What makes a nanobody a better binder for an ArsR family transcriptional regulator

The target is an ArsR family transcriptional regulator, possibly one domain of it: MSIQAILDSQQRLVILRSLLDIGGAANESILNDCLDQLGTGRVTRDRVKTLLAWLEEQGLVRIERLAQVQVAHLTGRGQDVAEGRATVPGIKKPRAED
The starting binder is a nanobody, numbered here straight along the chain: QVQLVESGGGPVEAGGSLRLSCAASGRTSSIFLMAWFRQAPGKEREFLSVLFWSDGIASIADSVKGRFTMSRDPAKITVYLQMNGLKPEDTAVYYCAAFLPENINLNPDNPDNLDWGQGTQVTVSS

Computed backbone of the complex, before any changes:
């Protein structure tokens, strides 16, 4: 077990939860603000893009590209993971108990 | 920087319990996560648990899951390691560590990127 892997799993969950709470979609800048607000600190733009690319690969978000802006859209599966109805290896569960 | 002070270690019989404390002071308003490690004689340092300060939810290493739990007291800026069912194999120096937001873009698995306490000795007799 590594702290980096646990950090990855936490930040992935924060992104999914943030998208759910916002109403399903947010750009990179808003998601970085959410990561910062939830105590992970402000990360690099590349880090946010890496987190989103991983989530897109899993089918949990869809990325809309508008010029130089990425907008992440929560998918139905992404909502299930954010709410704890599904689990994906590499994403922390949304609450302390299983 | 943050200063970390562990306490609560000592001798204990096999099957017994101990609660370790790690109190943080200094620039504590920015603590992002805190962790427990241990190092047995002749062994490499072993990760035990980590807690994210924002939600207080801990992750526990499989080797001690079910016996060890981690918690916090945000008012005292303190984390705890509750150790139950102690075995002689748990004999080690136990270390507290913190990861601060200014280091967020660094790899926390590199021990140089963590702030460390001085450690507290736990000795489990059979």
């Amino acid at each position: 077990m590594s702290i980096q892997a646990i950090l990855d799993s936490q930040q992935r969950l924060v992104i999914l939860r943030s998208l759910l709470d916002i109403g399903g979609a947010a750009n990179e800048s808003i998601l970085n603000d959410c990561l910062d607000q939830l105590g992970t600190g402000r990360v690099t733009r590349d880090r946010v893009k890496t987190l989103l690319a991983w989530l897109e690969e899993q089918g949990l978000v869809r990325i809309e590209r508008l010029a130089q802006v990425q907008v992440a859209h929560l998918t139905g599966r992404g909502q299930d993971v954010a709410e704890g109805r599904a689990t994906v290896p590499g994403i922390k569960k949304p609450r302390a108990e299983d | 920087q943050v200063q970390l002070v562990e306490s609560g270690g000592g001798p204990v019989e096999a099957g017994g319990s101990l609660r370790l404390s790690c109190a943080a002071s200094g620039r504590t308003s920015s603590i992002f996560l805190m962790a427990w490690f241990r190092q047995a004689p002749g062994k490499e340092r072993e990760f035990l648990s980590v807690l994210f300060w924002s939600d207080g939810i801990a992750s526990i290493a499989d080797s001690v899951k079910g016996r060890f739990t981690m918690s916090r007291d945000p008012a005292k800026i303190t984390v705890y390691l509750q150790m139950n069912g102690l075995k002689p194999e748990d004999t080690a120096v136990y270390y507290c560590a913190a990861f601060l937001p200014e280091n967020i873009n660094l790899n926390p698995d590199n021990p140089d990127n963590l702030d460390w306490g001085q450690g507290t000795q736990v000795t489990v007799s059979s």
Everything below, structures and outcomes alike, is computed with a structural model: likely, but not verified by any measurement.

Trial 1. Two replacements go into the starting design: L33S in CDR1 and F52L in CDR2. L33 only grazes the target's I3, while F52 lies against I6, L7 and Q10 of the target. The pair ranks far worse, so L33 and F52 stay. The model no longer finds a placement it trusts, which leaves no new contacts to read. A likely reason is lost nonpolar surface: serine is small and polar, and leucine is smaller than phenylalanine. The trial can't say which replacement does more harm.

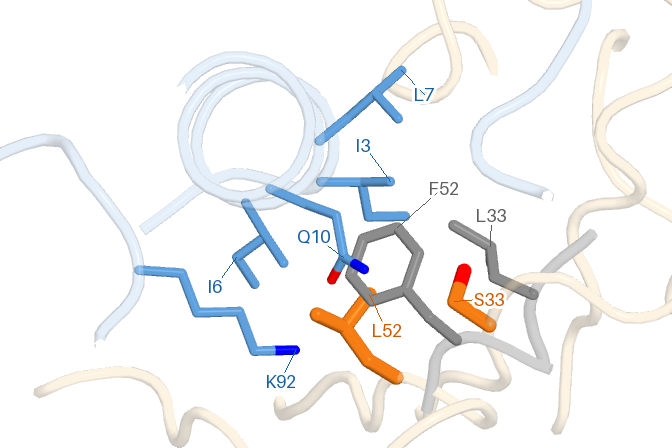
Close-up of F52L and L33S, with the old side chains in gray, the new ones in orange and the target's I3, I6, L7, Q10 and K92 in blue. Only one of the repeated predictions is pictured each time, with dashes for its possible hydrogen bonds; the description keeps to bonds found in a majority of the models.

Trial 2. Both replacements are in CDR2: S54T and S59Q. S54 hydrogen-bonds through its side chain to the backbone of the target's L38, and S59 sits against I6. This version ranks about level with the running best, so it isn't adopted. T54 loses the hydrogen bond and makes only light contact with L38 and G39; Q59 still rests on I6. The lost bond may matter little here, or Q59 may offset it.

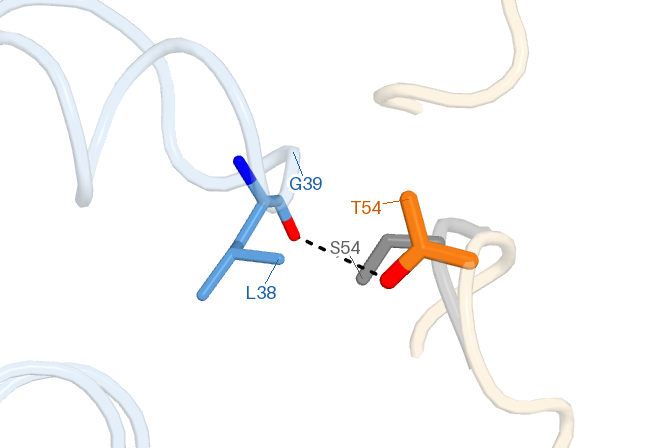
Close-up of S54T, with the target's L38 and G39 drawn.

Trial 3. Now F32V in CDR1 is paired with I104Q in CDR3. F32 packs against the target's L7, G39 and T40, and I104 against L7, T40 and V43. The pair ranks better, so V32 and Q104 are carried forward. Neither new residue touches more than the old one did: V32 keeps only T40, and Q104 just brushes R42 and T44. Contacts appear elsewhere instead, with the binder's L33 on I3, N107 on Q4 and P108 on L7. Perhaps the smaller V32 lets the binder settle differently, but the contacts don't settle the matter, and the two replacements can't be told apart.

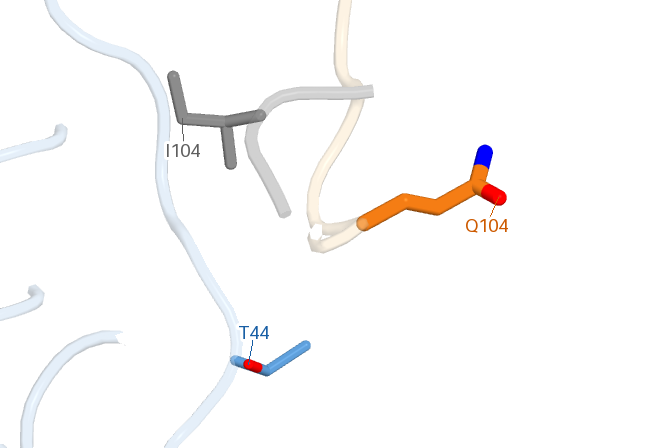
Close-up of I104Q, with the old binder laid onto the new pose and the target's T44 drawn.

Trial 4. Back in CDR2, the replacements are F52M and S59D. F52 still covers the target's I6, L7 and Q10, while S59 now leans on M1. The result ranks better, and M52 and D59 join the running best. M52 keeps all three of F52's contacts. D59 touches both M1 and I6, and the unchanged S54 picks up a hydrogen bond to Q10. Methionine probably works because it is nonpolar and long enough to cover the same patch without an aromatic ring. How much D59 adds is not separable.

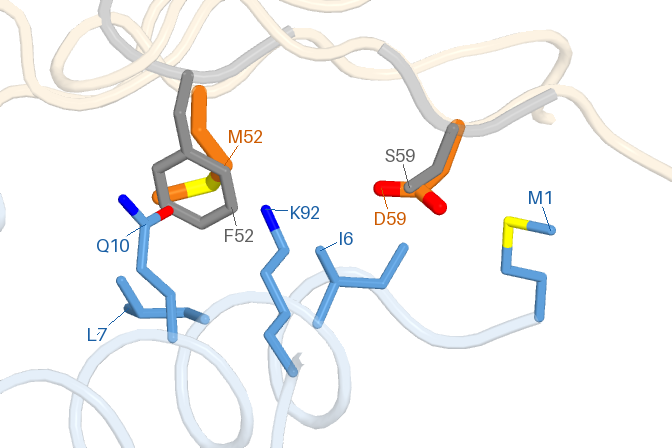
Close-up of F52M and S59D, with the target's M1, I6, L7, Q10 and K92 drawn.

Trial 5. In CDR3, N103F and N107P are tried together. N103 pairs with the target's R42, backbone to backbone, and packs on it; N107 packs on Q4. The variant ranks worse, and both asparagines stay. F103 has no lasting contact with the target, and P107 only skims Q4. N105 gains a hydrogen bond to T44, but M52 lets go of L7, and D109 no longer packs on S2 or I3. The likely cost is this wider loosening, which could come from either replacement.

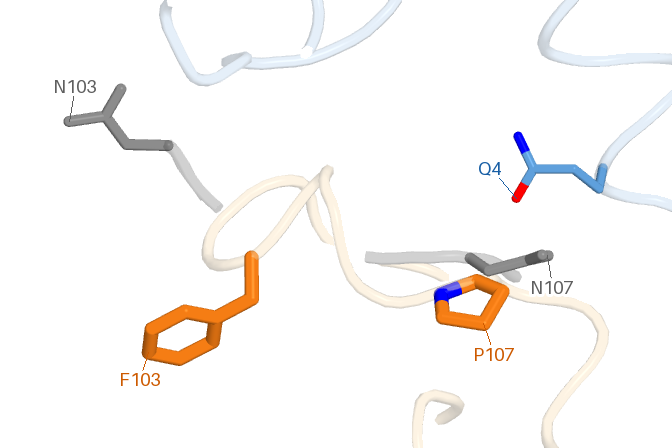
Close-up of N103F and N107P, with the old binder laid onto the new pose and the target's Q4 drawn.

Trial 6. This one joins V50F in CDR2 to D109Y in CDR3. V50 packs on the target's I3 and I6. D109 is busier: its side chain hydrogen-bonds to S2 and to the backbones of I3 and Q4, and it packs on all three residues. The double replacement ranks far worse and is dropped. No reliable pose comes out of the model. Tyrosine is bulky and lacks aspartate's negative charge, so it probably can't stand in for D109, though the larger F50 may share the blame.

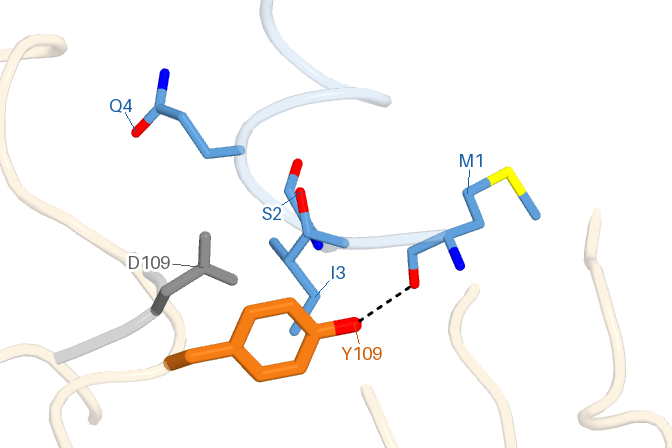
Close-up of D109Y, with the target's M1, S2, I3 and Q4 drawn.

Trial 7. Two CDR3 prolines are replaced, P101K and P108A. P101 has no steady contact with the target, whereas P108 packs on I3 and Q4. The outcome is a near tie, so both prolines remain for now. K101 reaches G41. A108 keeps I3 and Q4 and adds a hydrogen bond from its own backbone to Q4, while Q104 gains a hydrogen bond to Q11 and packing on V43. Against that, M52 loses L7 and N103 loses its contacts with R42. Gains and losses plausibly cancel.

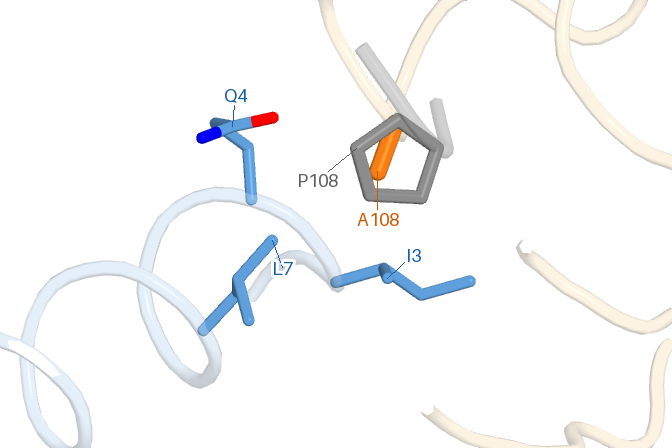
Close-up of P108A, with the target's I3, Q4 and L7 drawn.

Trial 8. P101K returns, this time with I57S in CDR2. I57 packs on the target's R95, and P101 is still without a steady partner. The ranking barely moves, and the running best is kept. S57 hydrogen-bonds to K92 and K101 packs on G41, but the binder's D55 gives up its salt bridge with K92, and N103 again loses R42. Small, polar serine suits a charged neighbor such as K92, yet here one polar contact seems merely traded for another.

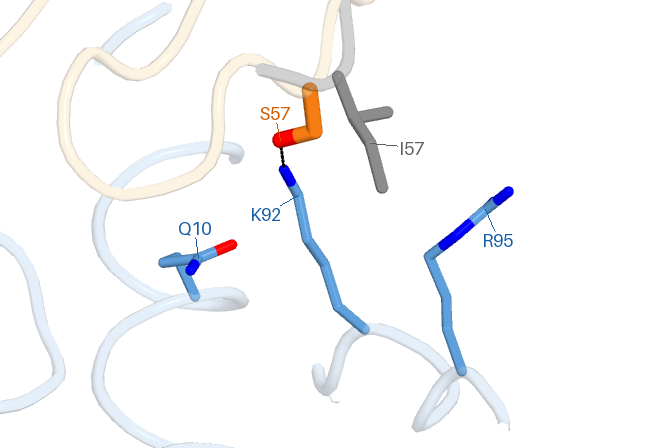
Close-up of I57S, with the target's Q10, K92 and R95 drawn.

Trial 9. I57S is tried again, now beside L106K in CDR3. I57 packs on R95 as before, and L106 does no more than graze the target's Q4. Once more the design ranks about the same, so neither replacement is kept. S57 forms its hydrogen bond to K92, at the cost of the D55 salt bridge with that same lysine. K106 touches Q4 as lightly as L106 did. Leucine and lysine differ greatly in polarity, so this spot is probably not a demanding one.

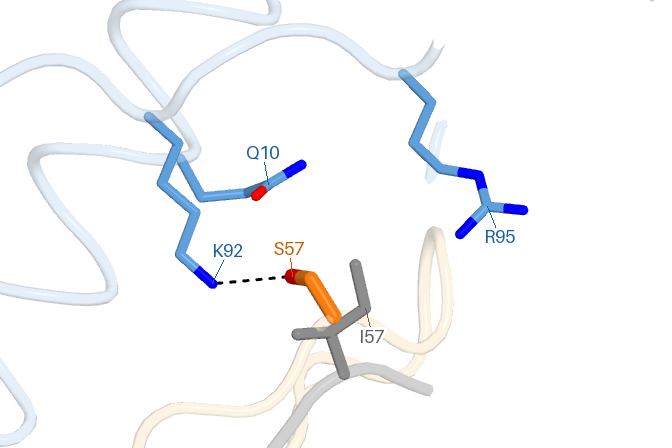
Close-up of I57S, with the target's Q10, K92 and R95 drawn.

Trial 10. Two CDR3 positions change, L106D and D109S. L106 has its faint contact with Q4, and D109 holds S2, I3 and Q4 through the hydrogen bonds and packing described in trial 6. The pair ranks worse, so L106 and D109 stay. S109 still hydrogen-bonds to the backbones of I3 and Q4 but loses S2 and its packing; N103 also loses R42. Serine is polar but smaller than aspartate and uncharged, which probably explains why it does only part of the job. D106 may contribute too.

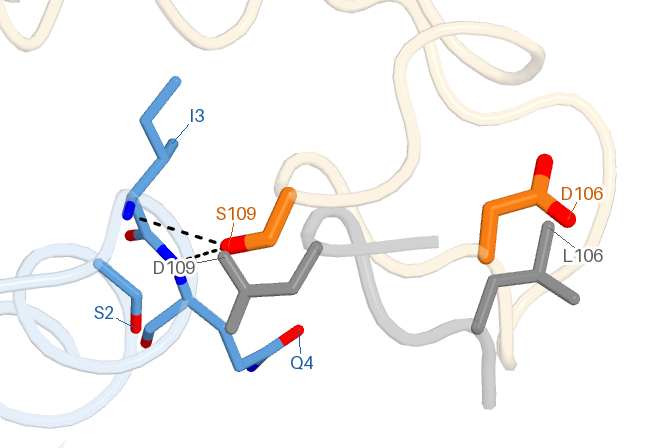
Close-up of D109S and L106D, with the target's S2, I3 and Q4 drawn.

Trial 11. D59G in CDR2 is combined with P108S in CDR3. D59 packs on the target's M1 and I6, and P108 on I3 and Q4. This variant ranks far worse and goes no further. S108 actually gains several hydrogen bonds to Q4, from its side chain and its backbone, and still packs on I3. G59, though, barely meets M1 and loses I6; M52 drops L7, and D109 stops packing on S2 and I3. Glycine has no side chain to cover I6, a likely part of the cost. More hydrogen bonds at one position don't guarantee a better ranking.

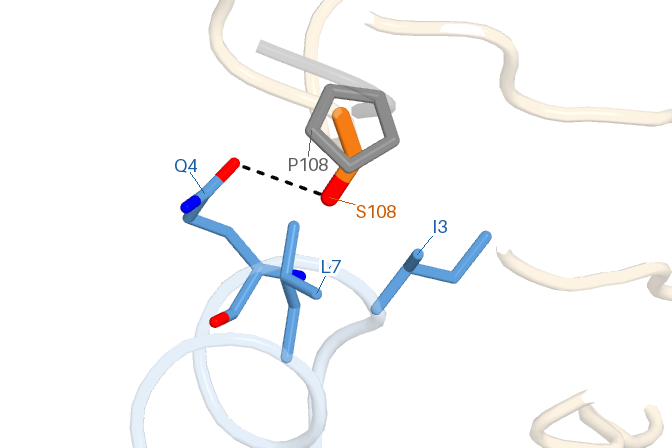
Close-up of P108S, with the target's I3, Q4 and L7 drawn.

Trial 12. Three CDR3 replacements arrive at once: N103K, L106G and D109R. N103 bonds and packs with the target's R42, L106 skims Q4, and D109 keeps its full set of contacts with S2, I3 and Q4. The triple ranks far worse, and all three old residues are retained. The model offers no dependable placement. One plausible problem is charge: K103 would bring a positive group toward R42, while D109R reverses the acid's charge. The separate effects remain unknown.

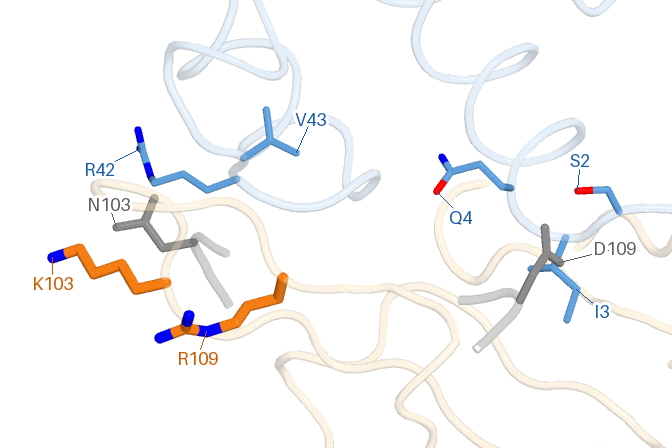
Close-up of D109R and N103K, with the variant laid onto the earlier design's pose and the target's S2, I3, Q4, R42 and V43 drawn.

Trial 13. Next come L106F and P108K, both in CDR3. L106 touches Q4 only lightly, while P108 packs on I3 and Q4. Together they rank far worse, so L106 and P108 hold their places. Again the predicted pose is too uncertain to yield contacts. A long, charged lysine is probably a poor match for nonpolar I3, but the bulkier F106 could be at fault as well.

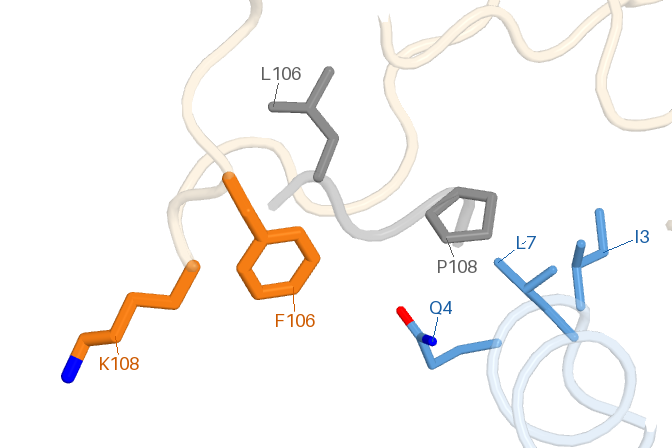
Close-up of P108K and L106F, with the variant laid onto the earlier design's pose and the target's I3, Q4 and L7 drawn.

Trial 14. V32P in CDR1 is tested with D109I in CDR3. V32 packs on the target's T40, and D109 still bonds to S2 and to the backbones of I3 and Q4. The combination ranks far worse, leaving V32 and D109 in place. No trustworthy interface is predicted. Isoleucine's side chain is nonpolar and can't form hydrogen bonds, so D109's polar contacts would be lost; P32 may add harm of its own.

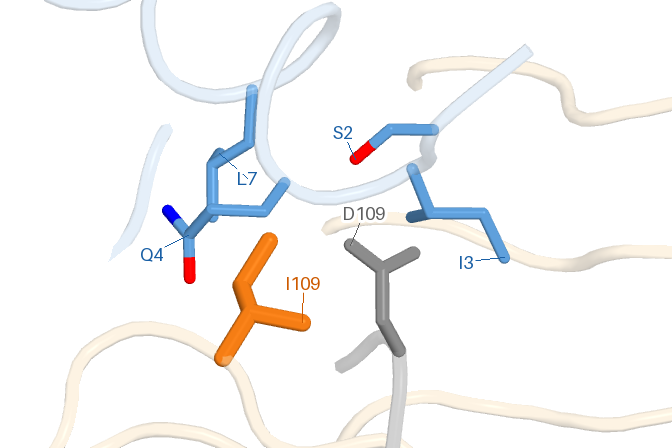
Close-up of D109I, with the variant laid onto the earlier design's pose and the target's S2, I3, Q4 and L7 drawn.

Trial 15. The I57S and P101K pair from trial 8 comes back with a third replacement, Q104V in CDR3. I57 packs on R95, P101 lacks a steady contact, and Q104 only brushes the target's T44. The set ranks better, and S57, K101 and V104 are carried forward. V104 packs on G41 and V43, K101 on G39 and G41, and S57 bonds to K92 while touching R95. N105 gains V43 and a side-chain hydrogen bond to the backbone of T44. M52 loses I6 and L7, and D55 its salt bridge. Because trial 8 tested the other two on the same background without a gain, Q104V is what tips the balance, probably because nonpolar valine suits V43 better than polar glutamine does.

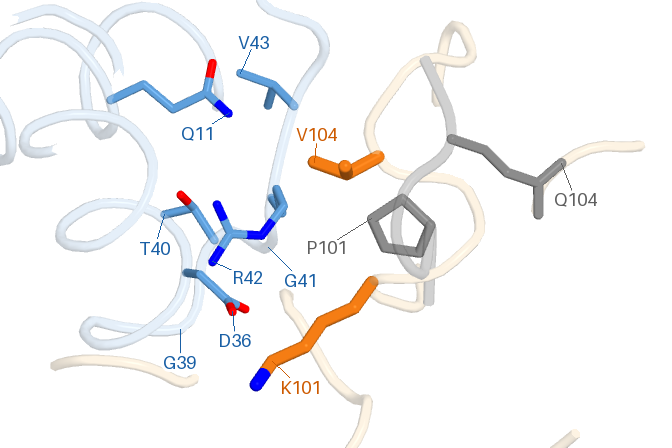
Close-up of Q104V and P101K, with the old binder laid onto the new pose and the target's Q11, D36, G39, T40, G41, R42 and V43 drawn.

Trial 16. P108A also returns, now alongside F99L in CDR3. F99 packs on the target's L7, and P108 on I3 and Q4. This design ranks better, so L99 and A108 are adopted. L99 merely grazes L7, but A108 keeps both of its neighbors and adds a backbone hydrogen bond to Q4. D109 gains a hydrogen bond to S2 and packing on Q4. Meanwhile K101 loses G39 and G41, and V104 loses V43. The gain may lie in the firmer hold on S2 and Q4, though credit can't be split between the two replacements.

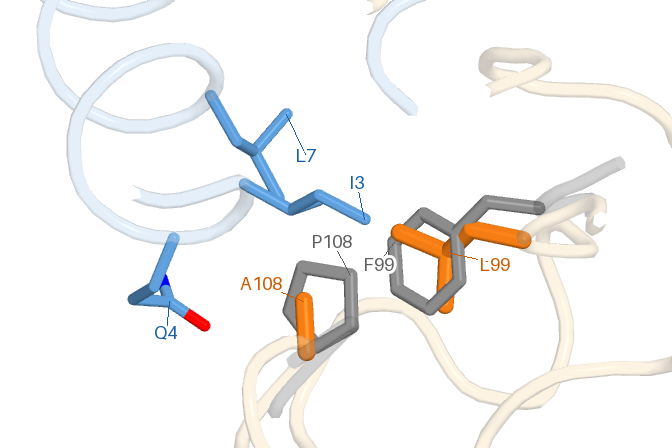
Close-up of P108A and F99L, with the target's I3, Q4 and L7 drawn.

Trial 17. L33G in CDR1 is paired with D109L in CDR3. L33 now packs on the target's I3; D109 bonds to S2 and to the backbones of I3 and Q4, and packs on Q4. The pair ranks far worse, and neither replacement is kept. The model can't place this binder with confidence. Glycine removes the side chain that covers I3, and leucine can't supply D109's hydrogen bonds, so either loss could plausibly hurt.

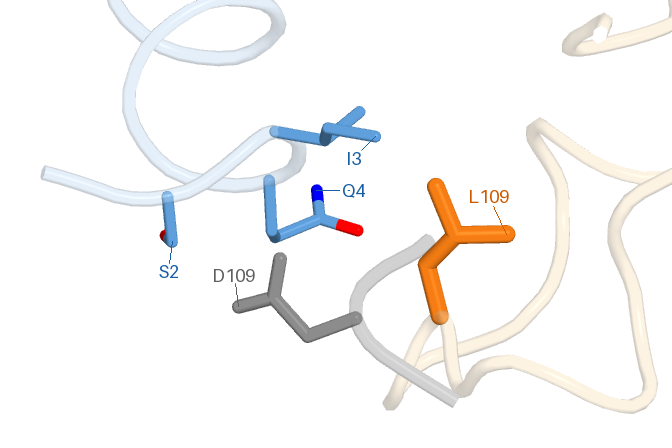
Close-up of D109L, with the variant laid onto the earlier design's pose and the target's S2, I3 and Q4 drawn.

Trial 18. V104S and D109Y, both in CDR3, are made together. V104 packs on the target's G41, and D109 holds S2, I3 and Q4 as in trial 17. The variant ranks far worse, so V104 and D109 remain. No pose is firm enough to show replacement contacts. Tyrosine again takes away the negative charge at 109, a likely problem, while the smaller, polar S104 gives up nonpolar surface.

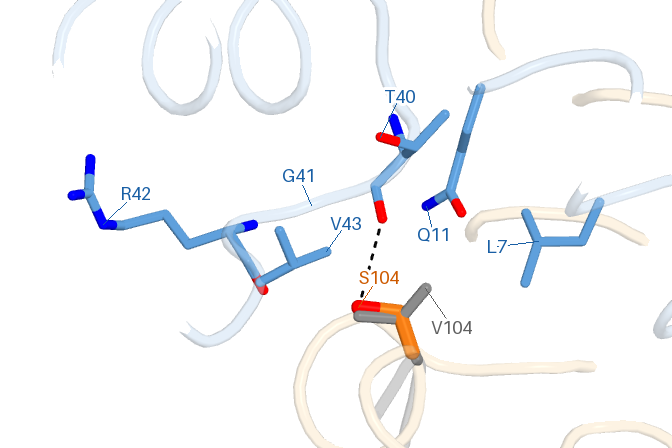
Close-up of V104S, with the target's L7, Q11, T40, G41, R42 and V43 drawn.

Trial 19. The replacements are S57D in CDR2 with N105F and L106N in CDR3. S57 hydrogen-bonds to K92; N105 packs on the target's V43 and T44 and bonds through its side chain to the backbone of T44; L106 grazes Q4. The triple ranks worse and is set aside. D57 does form salt bridges with K92 and R95, and F105 packs on R42, V43 and T44, but the hydrogen bond to T44 is gone. Phenylalanine's side chain can't make that bond, which may outweigh the added charge pairing. N106 contacts Q4 no better than L106.

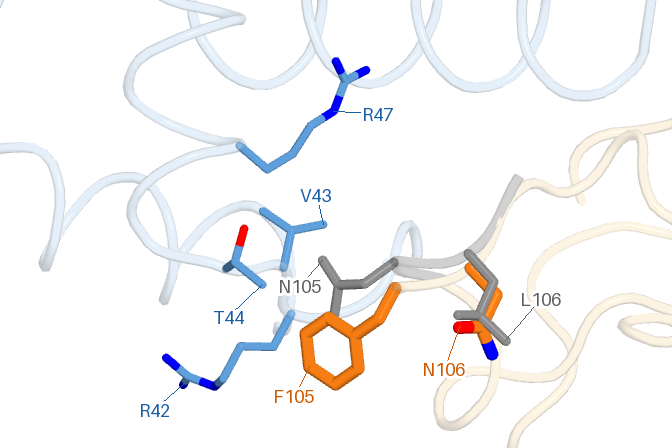
Close-up of N105F and L106N, with the target's R42, V43, T44 and R47 drawn.

The overall best is the design from trial 16, which carries F32V, F52M, I57S, S59D, F99L, P101K, I104V and P108A relative to the start. It ranks far better than the starting design, and its predicted interface is confident: QVQLVESGGGPVEAGGSLRLSCAASGRTSSIVLMAWFRQAPGKEREFLSVLMWSDGSADIADSVKGRFTMSRDPAKITVYLQMNGLKPEDTAVYYCAALLKENVNLNADNPDNLDWGQGTQVTVSS

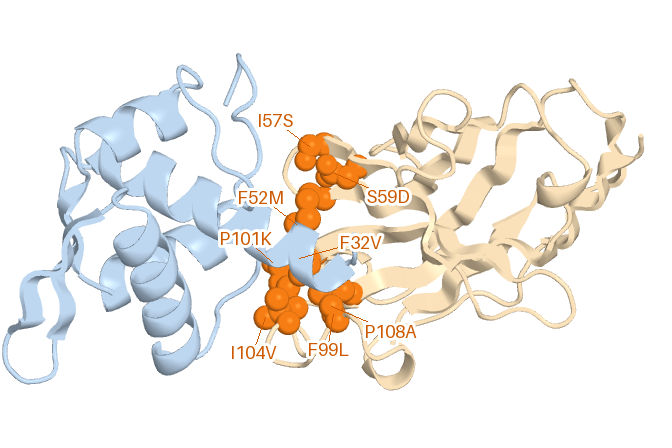
The whole final complex, with the target in pale blue, the binder in pale orange and the side chains that differ from the start as orange spheres.

What does this target want from a binder? The predictions most consistently favor aspartate at 109, where it reaches S2 and the backbones of I3 and Q4. Tyrosine, serine, arginine, isoleucine and leucine all rank worse there, serine less severely, though always with other replacements alongside. Beside it, position 108 appears to want something small: alanine ranks level in one pairing and better in another, while the serine and lysine variants fall far behind in theirs.

The target's I3, I6 and neighboring residues call for nonpolar cover. Leucine at 33 looks worth keeping, since serine and glycine both appear in failed pairs. At 52, methionine does well where leucine does not, again in pairs. Valine at 104 has the clearest support, because trials 8 and 15 isolate its gain over glutamine.

Around K92 and R95, small or acidic side chains are reasonable. Serine at 57 is tolerated, and D59 forms a salt bridge with K92 in the final model, while glycine at 59 appears in a poor variant. More charge isn't automatically better, as S57D shows within its triple. Asparagine at 105 seems worth preserving for its bond to T44. Position 106 touches little and gives no clear preference, although lysine is tolerated there. Above all, the predictions advise against trading D109 for bulk, grease or positive charge, and against stripping nonpolar cover from I3 and I6.